Biochemist: Our target is the sporulation protein YabP from an unclassified Candidatus Arthromitus, and the sequence may be only one domain of it. The binder is a nanobody of 116 residues, and both chains are numbered sequentially from their first residue.
Target sequence: MEHKKDNSTELTKKSNILLENRRNISISGVFEVLSFDDEKVTLNTVLKKLEIIGNNLKISKLDLKNGEISITGNINECRYLDDKKVKSEKSKFSLVKKLLGKNK
Starting nanobody: QVQLQESGGGLVQAGGSLRLSCVASGRIPDNTQLVWFRQAPGKERKFVAAILFELTNYAESVKGRFTISRDNAKNTVHLQMNSLKPEDTAVYYCHSYNSSSGEEYWGKGTQVTVSS

The two are predicted to dock like this:
Amino acid sequence: MEHKKDNSTELTKKSNILLENRRNISISGVFEVLSFDDEKVTLNTVLKKLEIIGNNLKISKLDLKNGEISITGNINECRYLDDKKVKSEKSKFSLVKKLLGKNK
Amino acid sequence: QVQLQESGGGLVQAGGSLRLSCVASGRIPDNTQLVWFRQAPGKERKFVAAILFELTNYAESVKGRFTISRDNAKNTVHLQMNSLKPEDTAVYYCHSYNSSSGEEYWGKGTQVTVSS
Repeated sequence: MEHKKDNSTELTKKSNILLENRRNISISGVFEVLSFDDEKVTLNTVLKKLEIIGNNLKISKLDLKNGEISITGNINECRYLDDKKVKSEKSKFSLVKKLLGKNK
Repeated sequence: QVQLQESGGGLVQAGGSLRLSCVASGRIPDNTQLVWFRQAPGKERKFVAAILFELTNYAESVKGRFTISRDNAKNTVHLQMNSLKPEDTAVYYCHSYNSSSGEEYWGKGTQVTVSS
């Protein structure tokens, strides 16, 4: 056995996505499945949260020991999540308060 | 060929509980993804809960109230539904997908009606 400690550095830095024929998507570098249903799968990866959006989604391979997942179905989107909603909601709330003549 | 049969639906008052069962006619392999969906009149079928190995997931509207579980010895998946609300009224469907065979099956559904 050669590089168990070095494997943690590789997993921290590497996550690949292979999308085949828009019907199969394989992702490496996955720490956990945060949620899954027939239209969305959300993953915690070494490159942050990843969201797979589509129709008829099914998990076709789940190997979290090796950090791998495969999903089959009709794939529409694959996107990394940033926390942009909190800022947008705060901005909308602040604007409404100014229009009503109340400022916090 | 596997057939899925739901049972346990019925009429219940709001705040009550029901336990749905979905029995498969054959063995359900461990790598089978099992999902409960529901469809209210005039609405699209909606995800409710899923189980694959030890992973579970729930629609936000049922989280904390519903629990999915499976009994491999009996080839059964259950949905325990607590604190039922009128908006939970729907036909509930069981769905299975096996990744090794690529096969998927649907049950015929069971009606759940929650009165106020």
Which part of the target does it sit on?

Structural biologist: Mostly strands. V33, S35, F36 and D37 lie on one stretch, K58 to L62 on another, with T72 close by and D38 and L57 in loops. So the site has a greasy centre (V33, F36, I59, L62) with polar and charged neighbours, including the lysines K58 and K61. On the nanobody, CDR2 covers the greasy part: A50, L55 and N57 meet F36, while L52 and F53 reach L62. In CDR3, Y97 and S99 lie along K58 and S60, and E104 forms a salt bridge with K58. From CDR1, Q33 hydrogen-bonds to the backbone of I59. All of this is modelled: each effect we discuss comes from comparing the interface scores a structure prediction model gives, not from a measurement.

Biochemist: The first mutant carries S99->D in CDR3. What does the serine do, and what does the acid change?

Structural biologist: S99 rests against the target's S60 and its side chain hydrogen-bonds to that residue's backbone. The mutation is predicted to be deleterious, so the working design keeps S99. The model finds no settled position for D99, so its contacts can't be described. With K58 and K61 nearby, a negative charge might have seemed welcome; the contacts don't explain why it isn't.

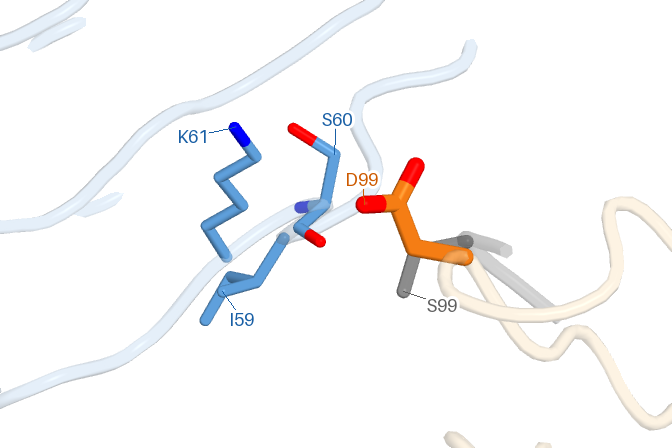
Close-up of S99->D, with the old side chain in gray, the new one in orange and target residues I59, S60 and K61 in blue. In every panel, a dashed line is a polar contact in that particular model; some don't hold up in repeat predictions, and the text doesn't count them.

Biochemist: The next mutant has three mutations: L52->D and L55->V in CDR2, and S99->Y in CDR3. What is at stake?

Structural biologist: L52 touches I59 and L62, L55 touches V33, F36 and L62, and S99 has its hydrogen bond at S60. Together the three are predicted to be strongly deleterious, and the working design is unchanged. None of the new residues is placed reliably. An acid facing I59 and L62 is a plausible problem, but this mutant can't separate the three contributions.

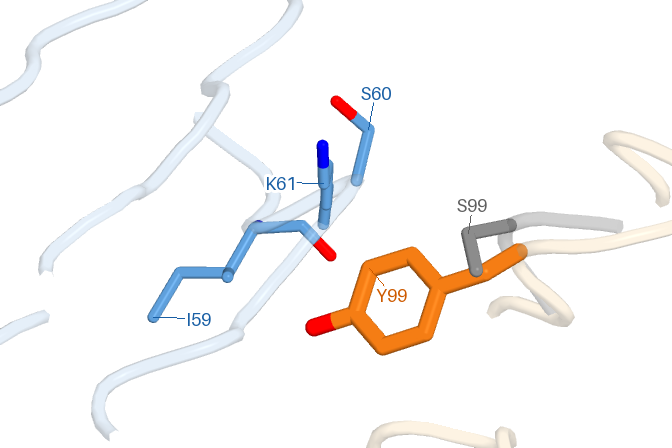
Close-up of S99->Y, with target residues I59, S60 and K61.

Biochemist: Now F53->Y in CDR2, which adds a hydroxyl to the ring. What does F53 touch?

Structural biologist: It lies against the target's L62. The mutation is predicted to be beneficial, and Y53 joins the working design. The tyrosine keeps the contact with L62, while Q33 loses its packing against F36. The listed contacts therefore don't account for the gain; the one sure chemical difference is a more polar ring.

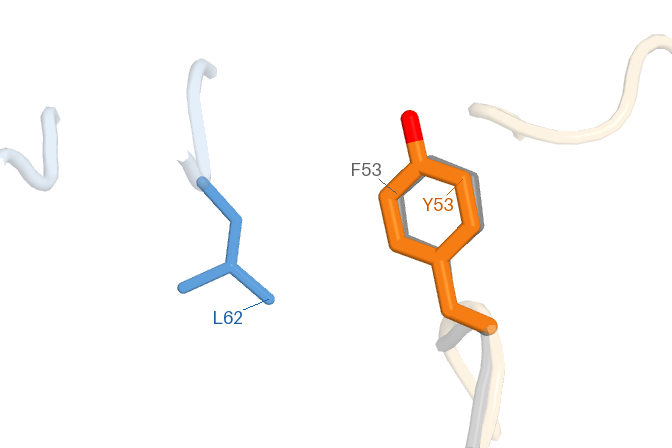
Close-up of F53->Y, with target residue L62.

Biochemist: On that background, L55->F swaps a leucine for a larger aromatic. What surrounds L55?

Structural biologist: V33, F36 and L62, all greasy. The mutation is predicted to be strongly deleterious, so L55 stays. F55 has no dependable placement in the model. Since phenylalanine is also hydrophobic, the likely trouble is its size and shape.

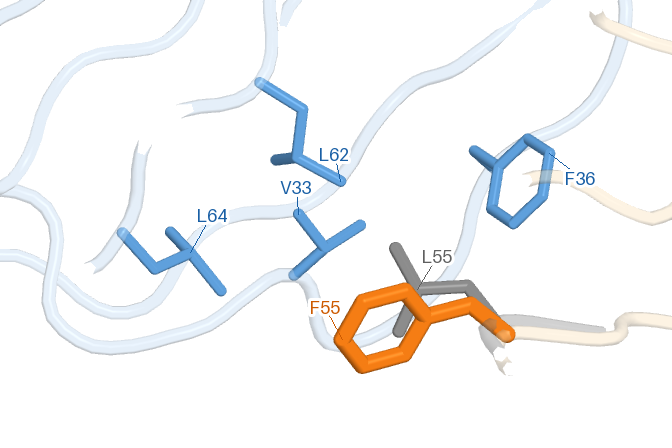
Close-up of L55->F, with target residues V33, F36, L62 and L64.

Biochemist: Another triple mutant: N57->T in CDR2, with H95->Y and Y97->H in CDR3. What do the old residues contribute?

Structural biologist: N57 packs against S35 and F36 and hydrogen-bonds to the backbone of F36. H95 only grazes K58. Y97 covers K58, S60 and T72. The set is predicted to be strongly deleterious, and all three original residues remain. The model doesn't settle on contacts for the replacements. Two well-connected residues change at once, so the blame can't be assigned.

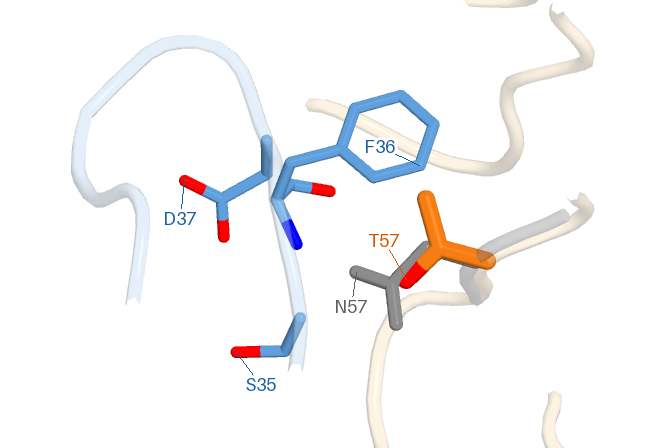
Close-up of N57->T, with target residues S35, F36 and D37.

Biochemist: Take L55->V by itself, then. It is still greasy, but smaller.

Structural biologist: The leucine it replaces spans V33, F36 and L62. Alone, the mutation is predicted to be strongly deleterious, and the working design keeps L55. V55 gets no trustworthy position. Valine's shorter side chain probably fills the space between those three residues less well.

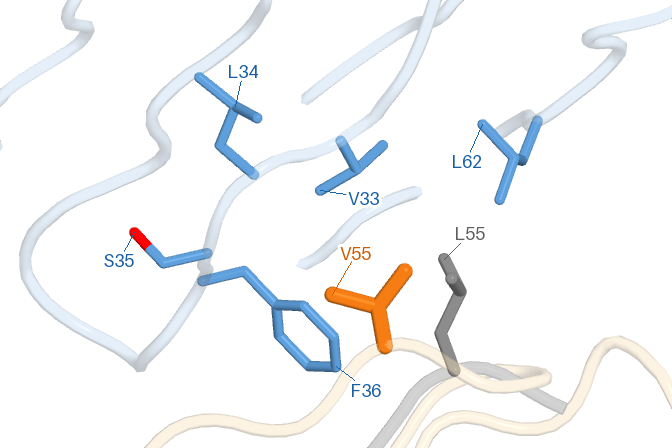
Close-up of L55->V, with target residues V33, F36 and L62.

Biochemist: What about L55->F combined with N57->H and Y97->S?

Structural biologist: That alters the leucine on V33, F36 and L62, the asparagine bonded to the backbone of F36, and the tyrosine over K58, S60 and T72. The combination is predicted to be strongly deleterious, and nothing is carried forward. Again the new contacts are unresolved. L55->F is strongly deleterious on its own, so this mutant says little about H57 or S97.

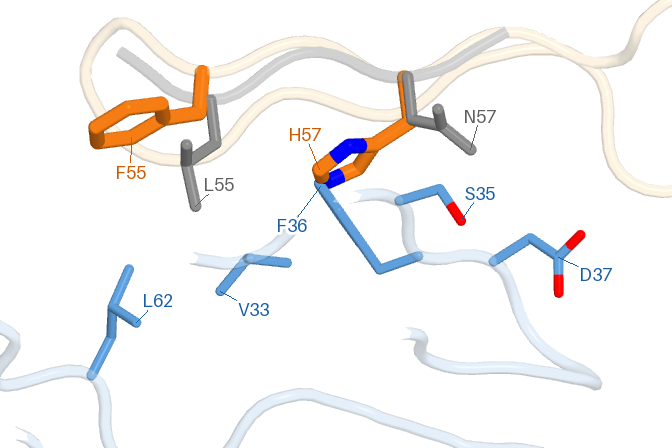
Close-up of N57->H and L55->F, with target residues V33, S35, F36 and L62.

Biochemist: Y97->I changes that tyrosine alone, from an aromatic to a branched aliphatic.

Structural biologist: Y97 is the CDR3 residue lying across K58, S60 and T72. Its replacement is predicted to be strongly deleterious, so the tyrosine stays. I97 can't be located with confidence. Isoleucine is greasy but has neither ring nor hydroxyl, and one or both probably matter beside a lysine and a serine.

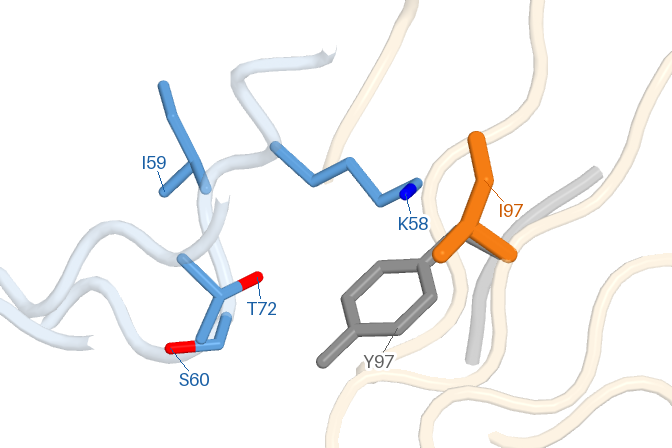
Close-up of Y97->I, with target residues K58, I59, S60 and T72.

Biochemist: Back in CDR2, L55->I keeps the same number of carbons and only moves the branch. Does that matter?

Structural biologist: The neighbours are V33, F36 and L62 as before. Even this mutation is predicted to be strongly deleterious, and L55 is retained. The model offers no firm contacts for I55. As leucine and isoleucine are about equally greasy, side-chain shape is the likelier reason.

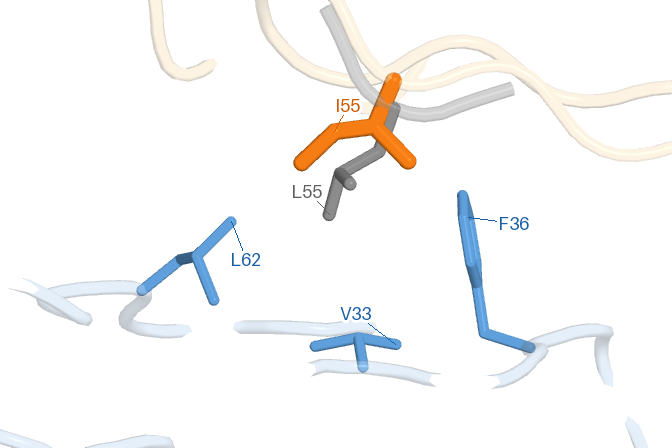
Close-up of L55->I, with target residues V33, F36 and L62.

Biochemist: N57->S now, a single mutation to a smaller polar residue.

Structural biologist: N57 packs on S35 and F36 and hydrogen-bonds to the backbone of F36. The change is predicted to be beneficial, and S57 enters the working design beside Y53. The serine keeps the hydrogen bond and the contact with F36. Elsewhere, E104 gains packing on K58 and Y97 gives up T72. A small side chain that can still hydrogen-bond seems to suit this spot.

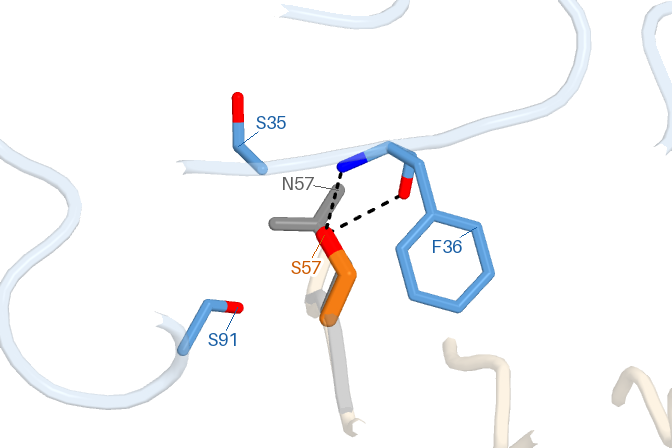
Close-up of N57->S, with target residues S35 and F36.

Biochemist: And S57->L, which trades that polar group for a greasy one next to F36?

Structural biologist: S57 holds the backbone of F36 through its hydrogen bond and packs on the ring. The leucine is predicted to be strongly deleterious, and S57 stays. L57 isn't reliably placed, but its side chain can't form a hydrogen bond at all, which is the probable cost.

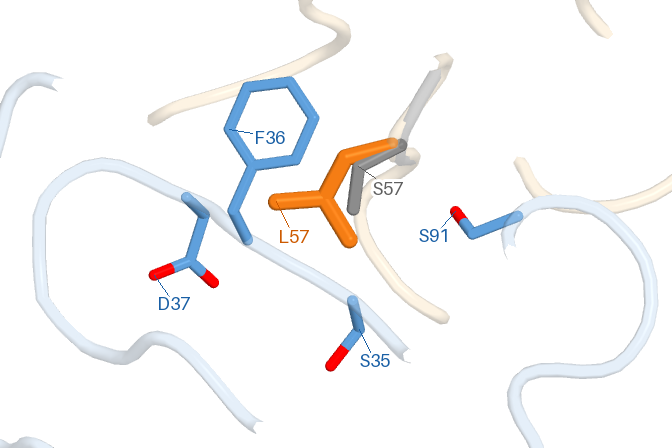
Close-up of S57->L, with target residues S35, F36 and D37.

Biochemist: Return to CDR3 with S99->Q, a longer side chain that is polar and uncharged.

Structural biologist: S99 still has its packing and its hydrogen bond at S60. The mutation is predicted to be beneficial, so Q99 joins Y53 and S57. The glutamine hydrogen-bonds to the backbone of I59 instead and packs on S60 and K61, while L52 gains contact with F36. Greater reach without loss of polarity is a reasonable explanation.

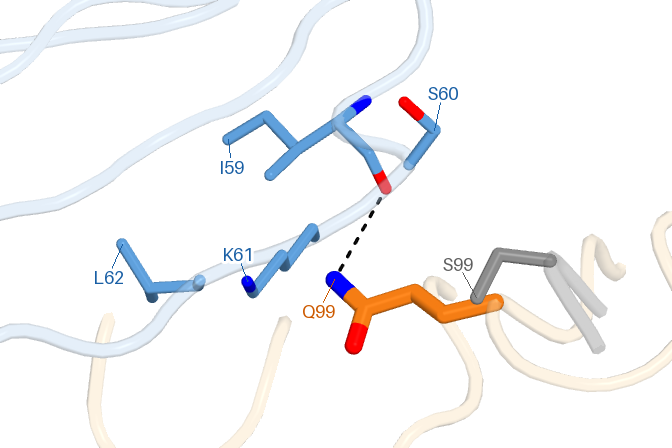
Close-up of S99->Q, with target residues I59, S60, K61 and L62.

Biochemist: With Q99 in place, L55->D puts a charge in the middle of CDR2.

Structural biologist: L55 now packs on V33 and F36. The mutation is predicted to be strongly deleterious, and the working design holds on to its leucine. D55 has no clear resting place. A charged side chain is poorly matched to two hydrophobic neighbours.

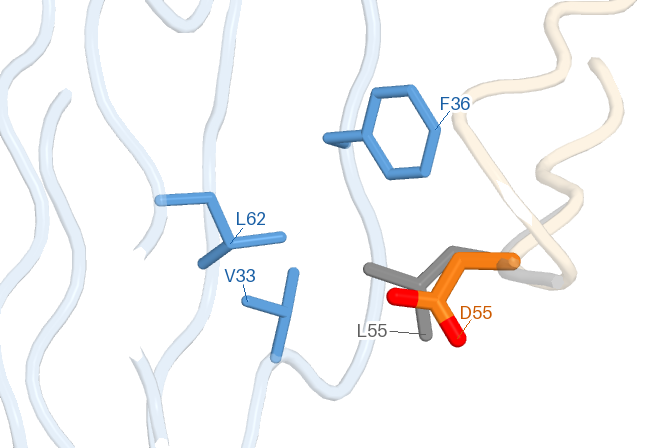
Close-up of L55->D, with target residues V33, F36 and L62.

Biochemist: L55->W goes the other way, to the bulkiest aromatic.

Structural biologist: The same V33 and F36 contacts are in play. Tryptophan is predicted to be strongly deleterious here, so L55 remains. Its contacts are left undefined by the model. As with phenylalanine, bulk is the probable difficulty.

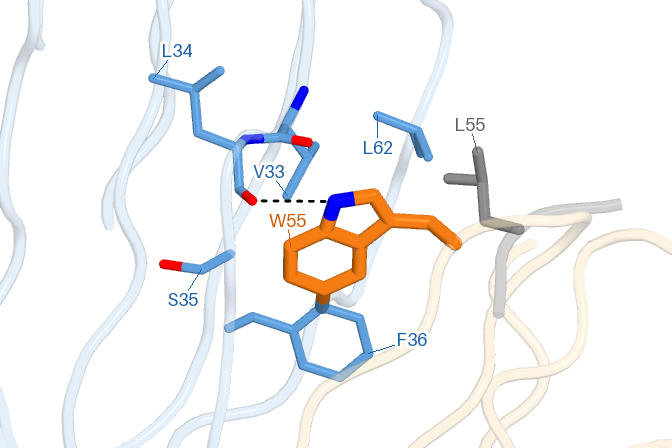
Close-up of L55->W, with target residues V33, F36 and L62.

Biochemist: Y97->N replaces the CDR3 tyrosine with something smaller but polar.

Structural biologist: Y97 currently covers K58 and S60. Losing it is predicted to be strongly deleterious, and the tyrosine is kept. N97 isn't confidently positioned. Asparagine retains polarity but has no ring, so polarity alone doesn't appear to be enough.

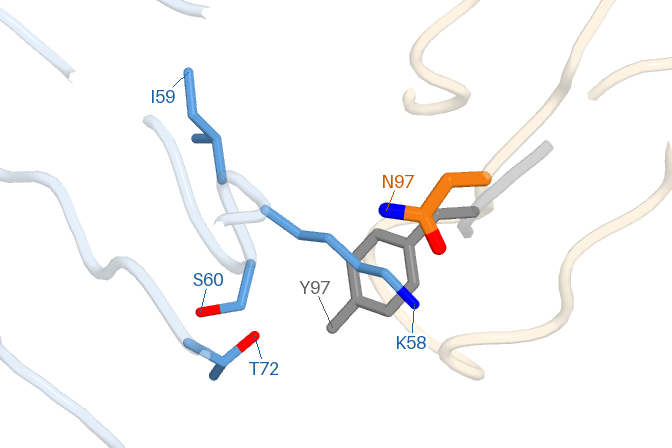
Close-up of Y97->N, with target residues K58, I59, S60 and T72.

Biochemist: Q99->L is close to glutamine in size but has no polar group. How does it compare?

Structural biologist: Q99 bonds to the backbone of I59 and packs on S60 and K61. The leucine is predicted to be strongly deleterious, and Q99 stays. No contacts can be assigned to L99. With size nearly matched, the missing hydrogen bond is the likely reason.

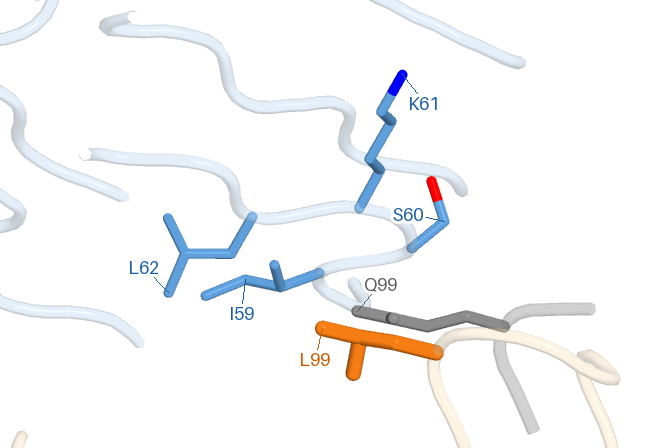
Close-up of Q99->L, with target residues I59, S60, K61 and L62.

Biochemist: S57->N restores the original asparagine, but now beside Y53 and Q99.

Structural biologist: S57 has its hydrogen bond to the backbone of F36 and packs on that residue. Going back is predicted to be deleterious, so serine is retained. N57 is clearly placed: it keeps the hydrogen bond and touches both S35 and F36, but E104 loses its packing on K58. More local contact doesn't help here, perhaps because the larger side chain fits less easily.

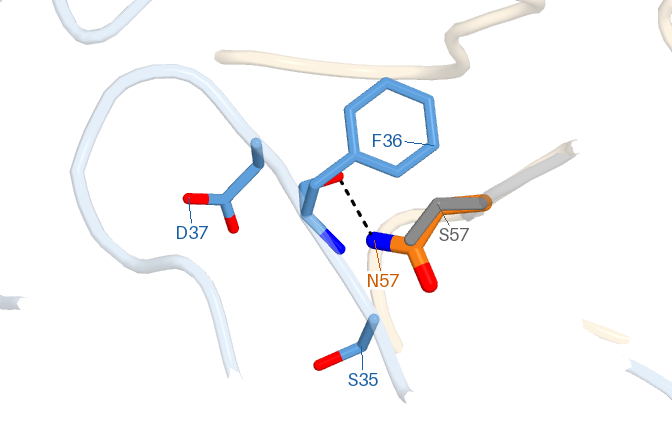
Close-up of S57->N, with target residues S35, F36 and D37.

Biochemist: One more triple mutant: P29->D in CDR1, I51->L in CDR2 and N98->Y in CDR3. Do any of these touch the target?

Structural biologist: Hardly. I51 just grazes F36, and P29 and N98 have no lasting contact. Together the mutations are predicted to be beneficial, and D29, L51 and Y98 all enter the working design. Yet L51 touches F36 as lightly as before, the other two still make no steady contact, and Q99 loses K61. The contacts don't explain the gain, and it can't be credited to any one mutation.

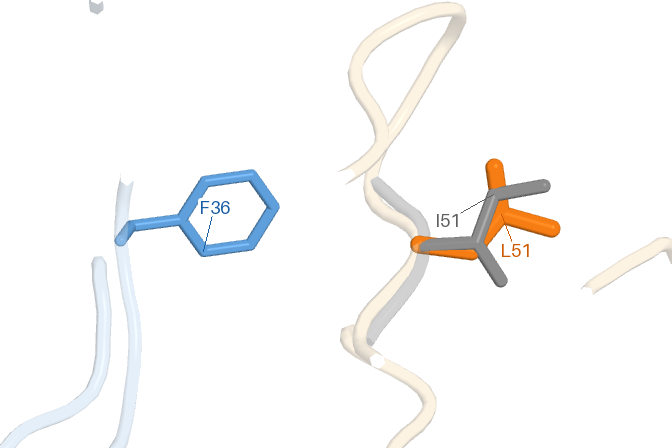
Close-up of I51->L, with target residue F36.

Biochemist: Where does the working design end up?

Structural biologist: This is the best design overall, with P29->D, I51->L, F53->Y, N57->S, N98->Y and S99->Q relative to the start. Together they are predicted to be strongly beneficial, and the modelled interface is confident.
Final nanobody: QVQLQESGGGLVQAGGSLRLSCVASGRIDDNTQLVWFRQAPGKERKFVAALLYELTSYAESVKGRFTISRDNAKNTVHLQMNSLKPEDTAVYYCHSYYQSSGEEYWGKGTQVTVSS

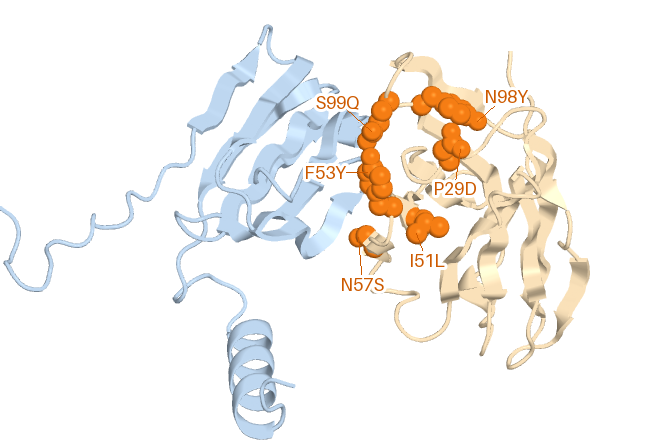
The whole final complex, target in pale blue and nanobody in pale orange, with the side chains that differ from the start as orange spheres.

Biochemist: So what does this target want from a binder?

Structural biologist: The predictions favor a snug, greasy CDR2 around F36, framed by polar contacts. Position 55 is the strictest: leucine suits V33 and F36, while V, I, F, W and D are each strongly deleterious alone. Hydrophobicity isn't sufficient there; shape counts.

Position 57 favors a small polar residue that hydrogen-bonds to the backbone of F36. Serine is better than asparagine, and leucine is to be avoided. Threonine and histidine appeared only in combinations, so they remain open.

Biochemist: And the CDR3 side?

Structural biologist: Keep tyrosine at 97, over K58 and S60; isoleucine and asparagine both fail in the predictions, while histidine and serine were never tested alone. At 99, favor an uncharged polar side chain with reach: glutamine over serine, avoiding aspartate and especially leucine. Tyrosine there was seen only in a triple mutant.

At 53, an aromatic against L62 works, with tyrosine preferred to phenylalanine. E104 was never varied, but its salt bridge with K58 is worth keeping. The aspartate result at 99 warns that an acid near these lysines isn't automatically useful. Finally, D29, L51 and Y98 are best treated as a set until each is tested alone. Whether any of these nanobodies really binds is still unknown.